The target was proliferating cell nuclear antigen from Entamoeba.

Target sequence: MSKFAFKNLEELKGIVQMIEKTNADYIPFVLDQDSLKIQMINSSTTVYFSVELKEELFHYLTCKERIQFSVPSQFFCNYILKTCQVSSELTVEIKKKKILFTTYKKGSPFTSGIPLTLCKSTIEFQQPKKKGDARITMKTIELIKSVKVVAGMDQPQISFKIHKNGKYEIIGSGNSIYQDSIQYFNEDGVLASVNLKETFNTSALLSFICVSPPLDYITILFYKSGPTYFQYHNALLDIVVVISKMRD

Starting nanobody, numbered sequentially along the chain: QVQLVESGGGLVQAGDSLRLSCAASGLTSSNPVMGWFRQAPGREREFVASITSFGVTLYGTDSVKGRFAISRDNAKNTMYLQMNSLKPEDTAVYYCAASDRPRSLEYLDYWGQGTQVTVSS

In silico complex, binder last:
Amino acid sequence: MSKFAFKNLEELKGIVQMIEKTNADYIPFVLDQDSLKIQMINSSTTVYFSVELKEELFHYLTCKERIQFSVPSQFFCNYILKTCQVSSELTVEIKKKKILFTTYKKGSPFTSGIPLTLCKSTIEFQQPKKKGDARITMKTIELIKSVKVVAGMDQPQISFKIHKNGKYEIIGSGNSIYQDSIQYFNEDGVLASVNLKETFNTSALLSFICVSPPLDYITILFYKSGPTYFQYHNALLDIVVVISKMRD
Amino acid sequence: QVQLVESGGGLVQAGDSLRLSCAASGLTSSNPVMGWFRQAPGREREFVASITSFGVTLYGTDSVKGRFAISRDNAKNTMYLQMNSLKPEDTAVYYCAASDRPRSLEYLDYWGQGTQVTVSS
């Protein structure tokens, strides 16, 4: 029998925003002895993300052996988490045939249950063995501000143009009325072995990067032949977002 | 029009490795999904694995996990299935499949002719 209890549900707000943007009917969870993981791809198959909720986020996390299970998105995001707004407590107990969710309203427990549904498929992403052809480390809030500038100009495309000298530009483009917007950045936090330009759908970054993560810094890994990784972590959680590139 | 051509099938011994290839043409979107299915005689067609243009993979039943690896060369529009430690129960016709504008990693629109893989004990 496996069970866990969250210390605080505030850390889940950004993750819920990401889950909702996937339009998935079910949330797949992986429970291990020291963490709970969520790995999802959006319905258009253009964005993958992986969230590891570390044991420090829990009052307790008890797991005898690794288990993969699914929970309906509407049940978790719109019923369970909204019921918790008063107390911010959530306890989950995995039994042989059911999962029990206990929340508290004005100190009184409410228990809801669903059938246990084990996952039959494994979603993964192939992380490159190299450390990237270019890398940007920056404050997450600064990246969010830059993406919001591009989105505020109604630019459907956002590009990262990275120079070997460590300078880089964030470019909004594709609007028929406005000229491209260019934001210039210095060499701090950049390592590049090549000149690169990578272009993404602005709405994908807005939906999956511009959430409320608790992290101070984000690392973006670029590859000449491969996907771009947006990575951030702290003592409570690790998040990796992989977004498909647009063709030039 | 999308065309998918499988190659690399054949007869092998249990424990051997085999690499299947699927060459694709006619995929026009920036994010097509490609995948492999298999069908043993008298059995329903079974999902094996799929891969997005940016390297996210989905693997079917646990019986193939760890032994099979899907990969993709976007420059060549070619997908591969590396099958290691083959067992007689892996004997099947293997089909390449793809969706140009996918809505699923498991339900794909276009299909190849299939290639036979036979694993003798």
């Amino acid at each position: 029998m496996s069970k866990f209890a969250f210390k605080n549900l505030e850390e889940l707000k950004g993750i819920v925003q990401m889950i909702e943007k996937t339009n998935a009917d079910y949330i797949p969870f992986v429970l291990d002895q020291d963490s709970l993981k969520i790995q999802m791809i959006n319905s258009s198959t253009t964005v993958y993300f992986s969230v590891e909720l570390k044991e420090e986020l829990f009052h307790y996390l008890t797991c005898k052996e690794r288990i993969q299970f699914s929970v309906p998105s509407q049940f978790f995001c719109n019923y369970i988490l909204k019921t918790c707004q008063v107390s911010s407590e959530l306890t989950v107990e995995i039994k042989k045939k059911k999962i029990l969710f206990t929340t508290y309203k004005k100190g009184s427990p409410f228990t809801s249950g669903i059938p246990l549904t084990l996952c039959k498929s494994t979603i993964e992403f192939q992380q490159p063995k190299k450390k990237g052809d270019a890398r940007i480390t920056m404050k997450t809030i600064e990246l969010i501000k830059s993406v919001k500038v591009v989105a505020g100009m109604d630019q459907p495309q956002i590009s990262f143009k990275i120079h070997k000298n460590g300078k880089y530009e964030i470019i909004g483009s594709g609007n028929s009325i406005y000229q491209d917007s260019i934001q210039y950045f210095n060499e701090d936090g950049v390592l590049a072995s090549v000149n690169l330009k990578e272009t993404f759908n602005t709405s994908a970054l807005l939906s999956f990067i511009c959430v409320s993560p608790p992290l101070d810094y984000i690392t973006i890994l670029f590859y000449k032949s491969g996907p771009t990784y947006f990575q951030y972590h702290n003592a409570l959680l690790d998040i990796v977002v992989v977004i498909s590139k647009m063709r030039d | 029009q999308v065309q998918l051509v499988e190659s690399g099938g054949g007869l092998v011994q249990a424990g051997d490795s085999l690499r299947l290839s699927c060459a694709a043409s006619g995929l026009t979107s920036s994010n097509p999904v490609m995948g492999w299915f298999r069908q043993a005689p008298g059995r329903e067609r079974e999902f094996v694995a799929s891969i997005t243009s940016f390297g996210v993979t989905l693997y079917g039943t646990d019986s193939v996990k760890g032994r099979f690896a899907i990969s993709r060369d976007n420059a060549k529009n070619t997908m591969y299935l590396q099958m290691n430690s083959l067992k007689p129960e892996d004997t099947a016709v293997y089909y390449c499949a793809a969706s140009d504008r996918p809505r699923s990693l498991e339900y794909l629109d276009y299909w190849g002719q299939g290639t036979q893989v036979t694993v003798s004990s």

All structures and outcomes described here were computed predictions, and none was measured in a laboratory.

## Trial 1: R103Q and L105M

Both substitutions lay in the binder's CDR3, where R103 grazed target S43 and L105 rested against target I41 and T45. The variant was a better predicted binder than the starting design and became the baseline.

Q103 made no lasting contact, and M105 kept only I41. Binder T28 and S30 also lost contact with target R247, as did binder K65 with target T122. These losses did not explain the gain. Flexible methionine may have suited the nonpolar I41, but neither substitution was tested alone.

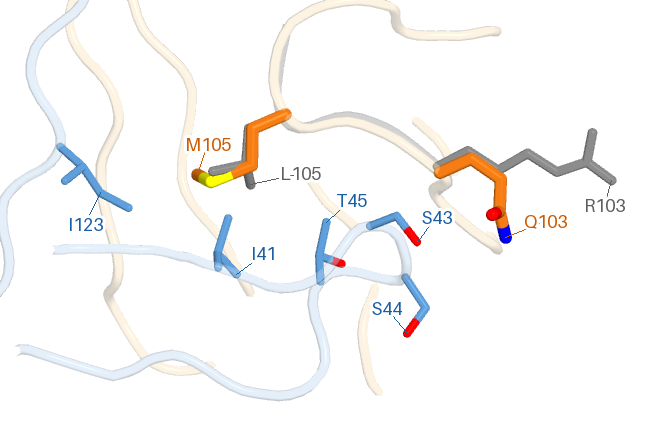
R103Q and L105M near target I41, S43, S44, T45 and I123, with old side chains in gray, new ones in orange and target residues in blue. Only one of the repeated predictions is pictured each time, with dashes for its possible hydrogen bonds; only those that persist from model to model count as bonds in the text.

## Trial 2: T57K

In the baseline, T57 of CDR2 made only slight contact with target E124. Substituting lysine was expected to enhance affinity, and the change was carried forward.

K57 formed a backbone-to-backbone hydrogen bond and a salt bridge with E124, while binder S30 and K65 regained their contacts with target R247 and T122. A long, positive side chain beside a glutamate probably helped to steady the pairing of the two backbones.

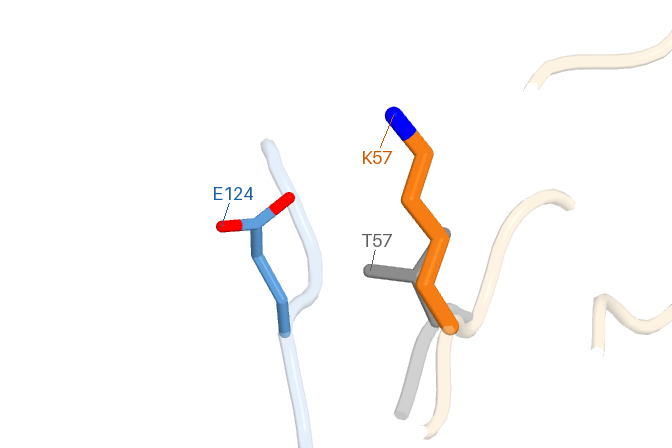
T57K beside target E124.

## Trial 3: V56I and S104T

Binder V56, in CDR2, nestled among target I41, Y48, I123 and F125, and S104, in CDR3, shared a backbone hydrogen bond with target S43. With both replaced, the design was expected to be a much weaker binder, so the baseline stood.

The variant could not be placed on the target with confidence, leaving no contacts to interpret. Each substitution added a carbon, which might have crowded a close fit at either site.

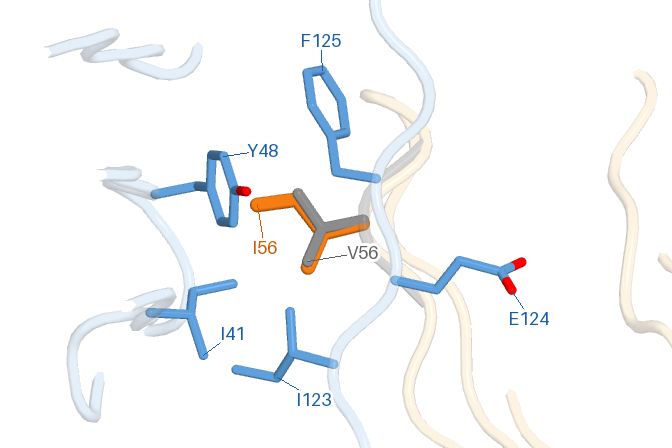
V56I laid onto the earlier design's pose, among target I41, Y48, I123, E124 and F125.

## Trial 4: G55P

G55 of CDR2 lay lightly against target E124 and F125. The modelled interface deteriorated sharply with proline in its place, and the substitution was discarded.

P55 touched the same residues just as lightly, so the contacts offered no explanation. Glycine can adopt backbone angles that proline's ring forbids, and the loop may have needed that freedom.

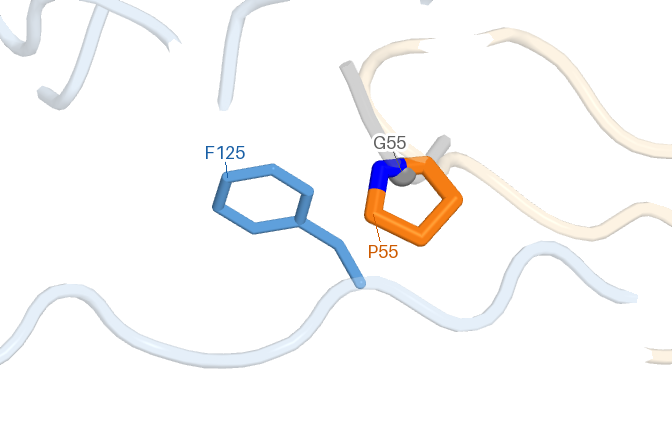
G55P next to target F125.

## Trial 5: S104D

This trial exchanged only binder S104, whose backbone was hydrogen-bonded to that of target S43. Aspartate was expected to reduce affinity, and serine was retained.

D104 lost the bond and merely brushed target S43 and T45, although binder L58 gained contact with target T122. A charged group is costly to strip of water, and this neutral, polar target loop probably offered too little in return.

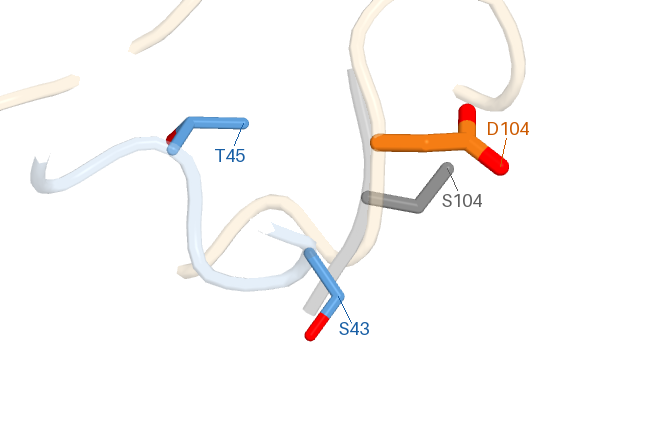
S104D near target S43 and T45.

## Trial 6: V56L and P102V

Binder V56 occupied the hydrophobic patch of target I41, Y48, I123 and F125, while P102 of CDR3 leaned on target T45. The double substitution gave a far poorer predicted binder and was not kept.

The pose shifted. V102 still met T45, but L56 held only Y48 and F125. Binder N31 gained a hydrogen bond to T45, whereas binder Y59 lost its hold on target T122 and E124, and binder K65 also left T122. Together with trial 3, this suggested little room for a larger residue at position 56, though both trials included another substitution.

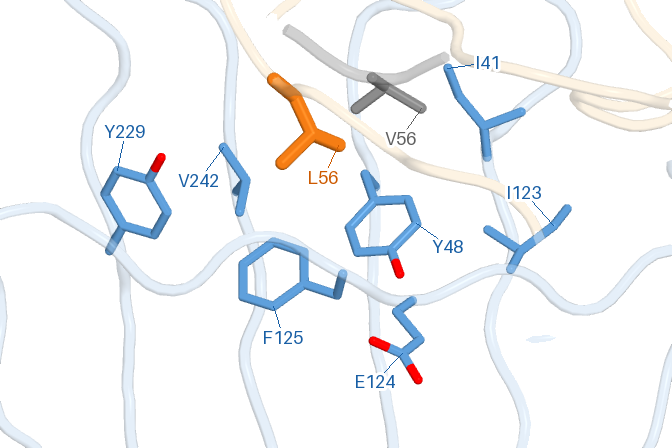
V56L among target I41, Y48, I123, E124, F125, Y229 and V242.

## Trial 7: Y59Q

Y59 of CDR2 formed a backbone hydrogen bond with target T122 and lay against target E124. The glutamine variant was expected to be a weaker binder, leaving the baseline unchanged.

Q59 preserved the backbone bond but lost the packing with E124. Binder L58 also parted from target I123, and binder K65 from T122. The broad aromatic ring had probably helped to seat this whole segment in a way that a flexible amide could not.

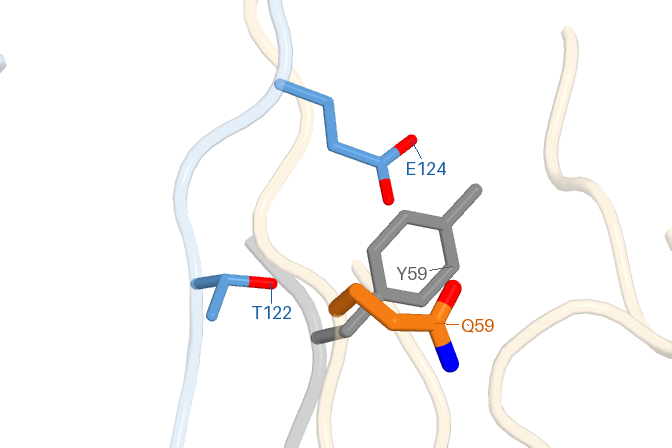
Y59Q alongside target T122 and E124.

## Trial 8: F54W

In CDR2, F54 sat against target T46, P227, V242 and S244. When it became tryptophan, the modelled interface improved, and this variant became the baseline.

W54 kept those contacts, extended to target V47, Y48 and F125, and hydrogen-bonded to the backbone of target T45. The larger indole ring apparently filled this largely nonpolar site more completely, while its NH supplied a hydrogen-bond donor that phenylalanine lacks.

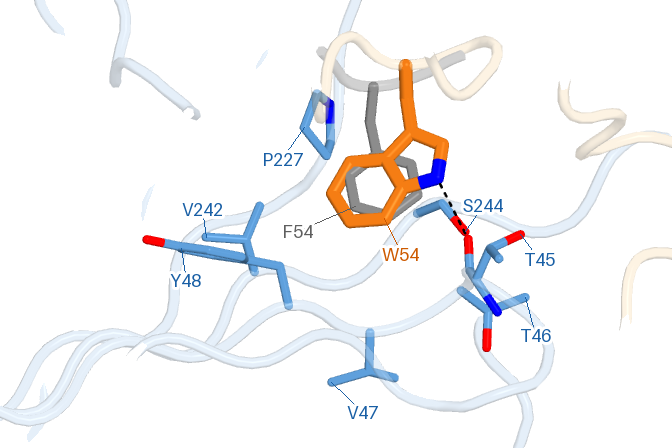
F54W among target T45, T46, V47, Y48, P227, V242 and S244.

## Trial 9: S29H

S29 of CDR1 had no consistent target contact in the baseline. Histidine here was expected to reduce affinity greatly and was not adopted.

H29 skimmed target S44 and T45, and binder W54 gained packing with T45. Neither change accounted for the decline. The small serine may have supported a CDR1 shape that a bulky ring disturbed.

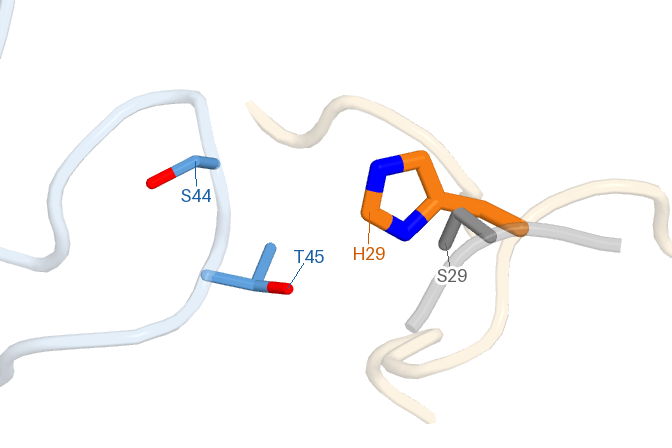
S29H near target S44 and T45, with the old binder laid onto the new pose.

## Trial 10: D100E

The binder's D100, in CDR3, likewise made no stable contact with the target. Lengthening it to glutamate produced a poorer predicted binder, so aspartate stayed.

E100 did not engage the target either. Binder K65 gained a salt bridge with target E124, while binder S30 lost target R247. Since the charge was conserved, the effect was probably indirect, perhaps through the conformation of CDR3.

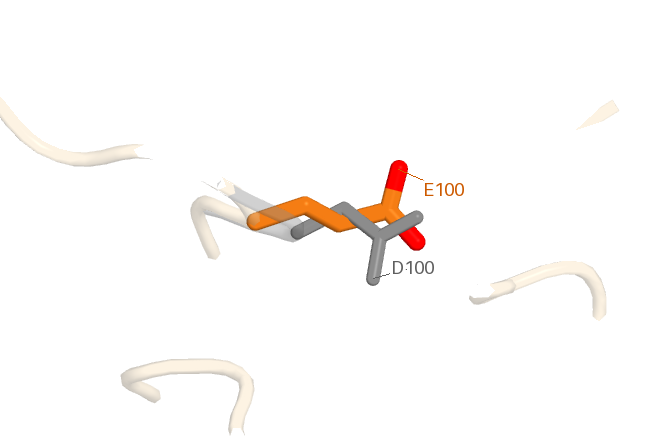
D100E, with the old binder laid onto the new pose and no target residue close enough to draw.

## Trial 11: S29V

Binder S29, still without a regular target partner, was next replaced by valine. The modelled interface deteriorated severely, and the baseline was retained.

V29 found no partner, and the pose moved. Framework E44 of the binder formed a salt bridge with target K120, and binder N31 hydrogen-bonded to target T45. However, binder S30, W54 and V56 lost target R247, F125 and I41, respectively. As with histidine, a larger side chain may have reshaped CDR1.

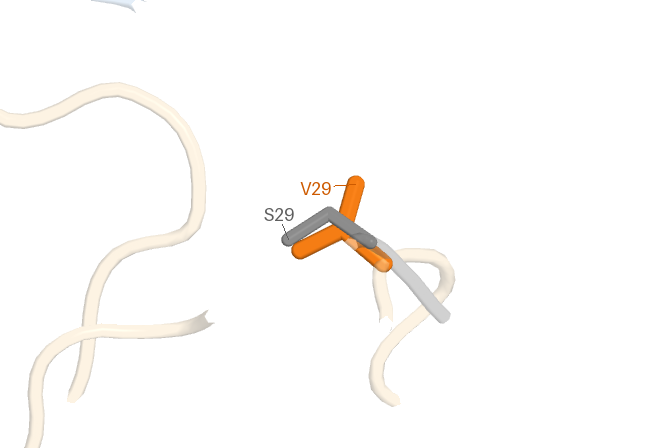
S29V, with the old binder laid onto the new pose and no target residue within drawing range.

## Trial 12: G55S and K57H

Binder G55 bordered target E124 and F125. K57 kept its backbone bond to E124, although its salt bridge was not evident in this baseline. The doubly substituted design was expected to be a much weaker binder and was set aside.

S55 lightly touched target E124, F125 and Q126, and H57 maintained the backbone bond. Binder V56 lost target I123, however, and binder S104 lost its bond to target S43. A need for glycine would fit trial 4, but exchanging lysine for the mostly uncharged histidine could also have contributed.

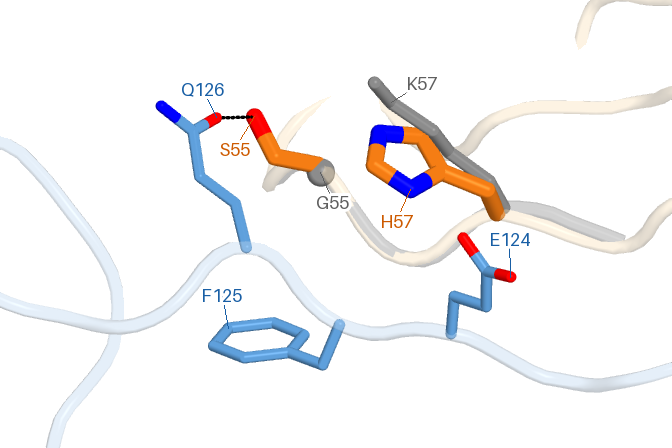
G55S and K57H near target E124, F125 and Q126.

## Trial 13: N31T and E106L

N31 of CDR1 had glancing contacts with target T45, T46 and S244, and E106 of CDR3 had one with target S121. The two substitutions were expected to reduce affinity substantially, and neither was carried forward.

In a shifted pose, T31 had no persistent contact and L106 met target I123. Binder P32 and W54 gained target T45, and binder V56 gained target V242. Meanwhile, binder S30, V33 and W54 lost target R247, T45 and F125, respectively. The new hydrophobic contacts may have come at the expense of the established fit, though the responsible substitution remained unclear.

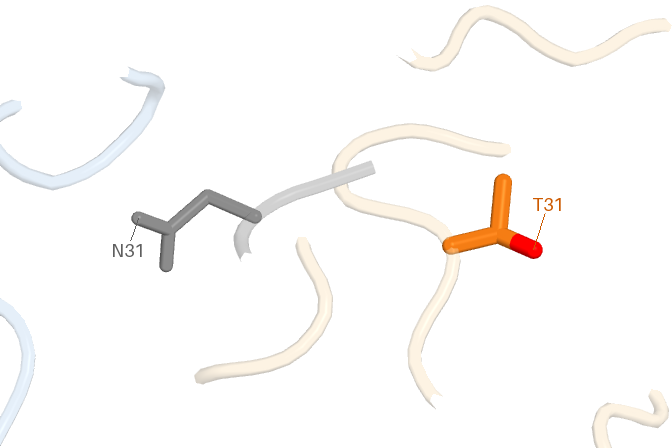
N31T, with the old binder laid onto the new pose and no target residue near enough to show.

## Trial 14: L58Q and Y59Q

In CDR2, L58 rested on target S121 and I123, while Y59 bonded to the backbone of target T122 and lay along target E124. The result was a far poorer predicted binder, and the baseline remained.

The pose changed, with Q58 hydrogen-bonding to target Y48 and contacting I123. Q59 moved its backbone bond to E124 and met target Q126, suggesting that the binder had slipped along the target strand. Binder N31 and F47 gained contacts, but S30, V33 and W54 suffered the same losses as in trial 13. Because Y59Q alone had been less damaging, the nonpolar leucine probably helped to hold the strands in register.

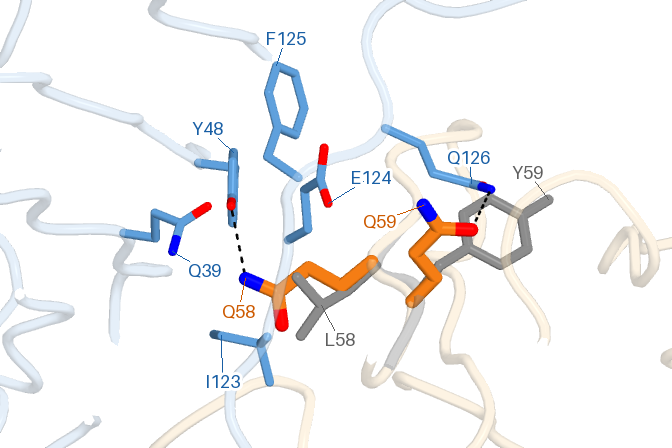
L58Q and Y59Q near target Q39, Y48, I123, E124, F125 and Q126, with the old binder laid onto the new pose.

## Trial 15: Q103S

Q103 of CDR3 only grazed target S43. Serine was expected to leave affinity about the same, so the baseline kept glutamine.

S103 made similarly slight contact with S43. This peripheral position seemed to accept either neutral, polar side chain.

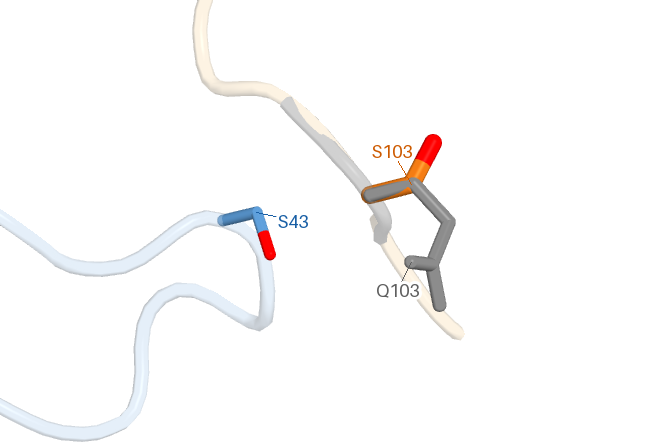
Q103S beside target S43.

## What the predictions favored

The best design came from trial 8 and carried F54W, T57K, R103Q and L105M. It was expected to be a much stronger binder than the starting nanobody, and its interface was modelled with confidence.

Final sequence: QVQLVESGGGLVQAGDSLRLSCAASGLTSSNPVMGWFRQAPGREREFVASITSWGVKLYGTDSVKGRFAISRDNAKNTMYLQMNSLKPEDTAVYYCAASDRPQSMEYLDYWGQGTQVTVSS

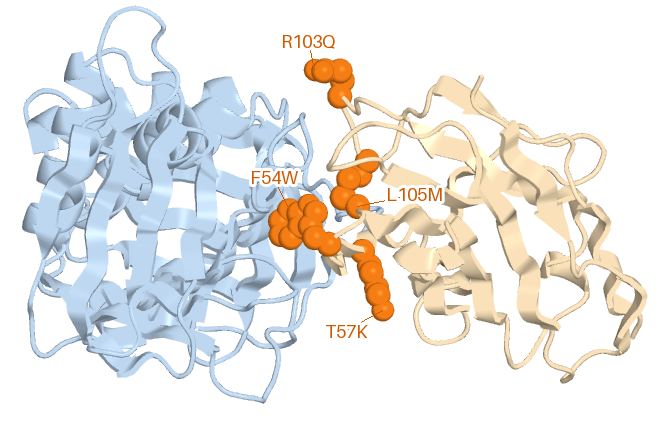
The final complex, with the target in pale blue, the binder in pale orange and side chains that differ from the start as orange spheres.

The predictions favored an interface centred on the binder's CDR2. Position 54 suited a large aromatic residue able to reach target Y48, F125, P227 and V242 and to bond with the T45 backbone. Beside it, the favored designs kept a flexible glycine at 55 and a compact valine at 56, against target I41, Y48, I123 and F125.

Binder K57, Y59 and framework T61 paired with the target backbone at E124, T122 and K120. This stretch favored lysine at 57 near the acidic E124, a nonpolar residue at 58 against I123, and an aromatic ring at 59. Binder CDR3 added support through P102 on target T45, a small neutral S104 bonded to target S43, and a hydrophobic M105 on target I41.

The predictions argued against proline at binder position 55, aspartate at 104 and glutamine at 59 and, less certainly, against enlarging V56 or making L58 polar. They also favored leaving binder S29 and D100 alone, even though neither consistently touched the target.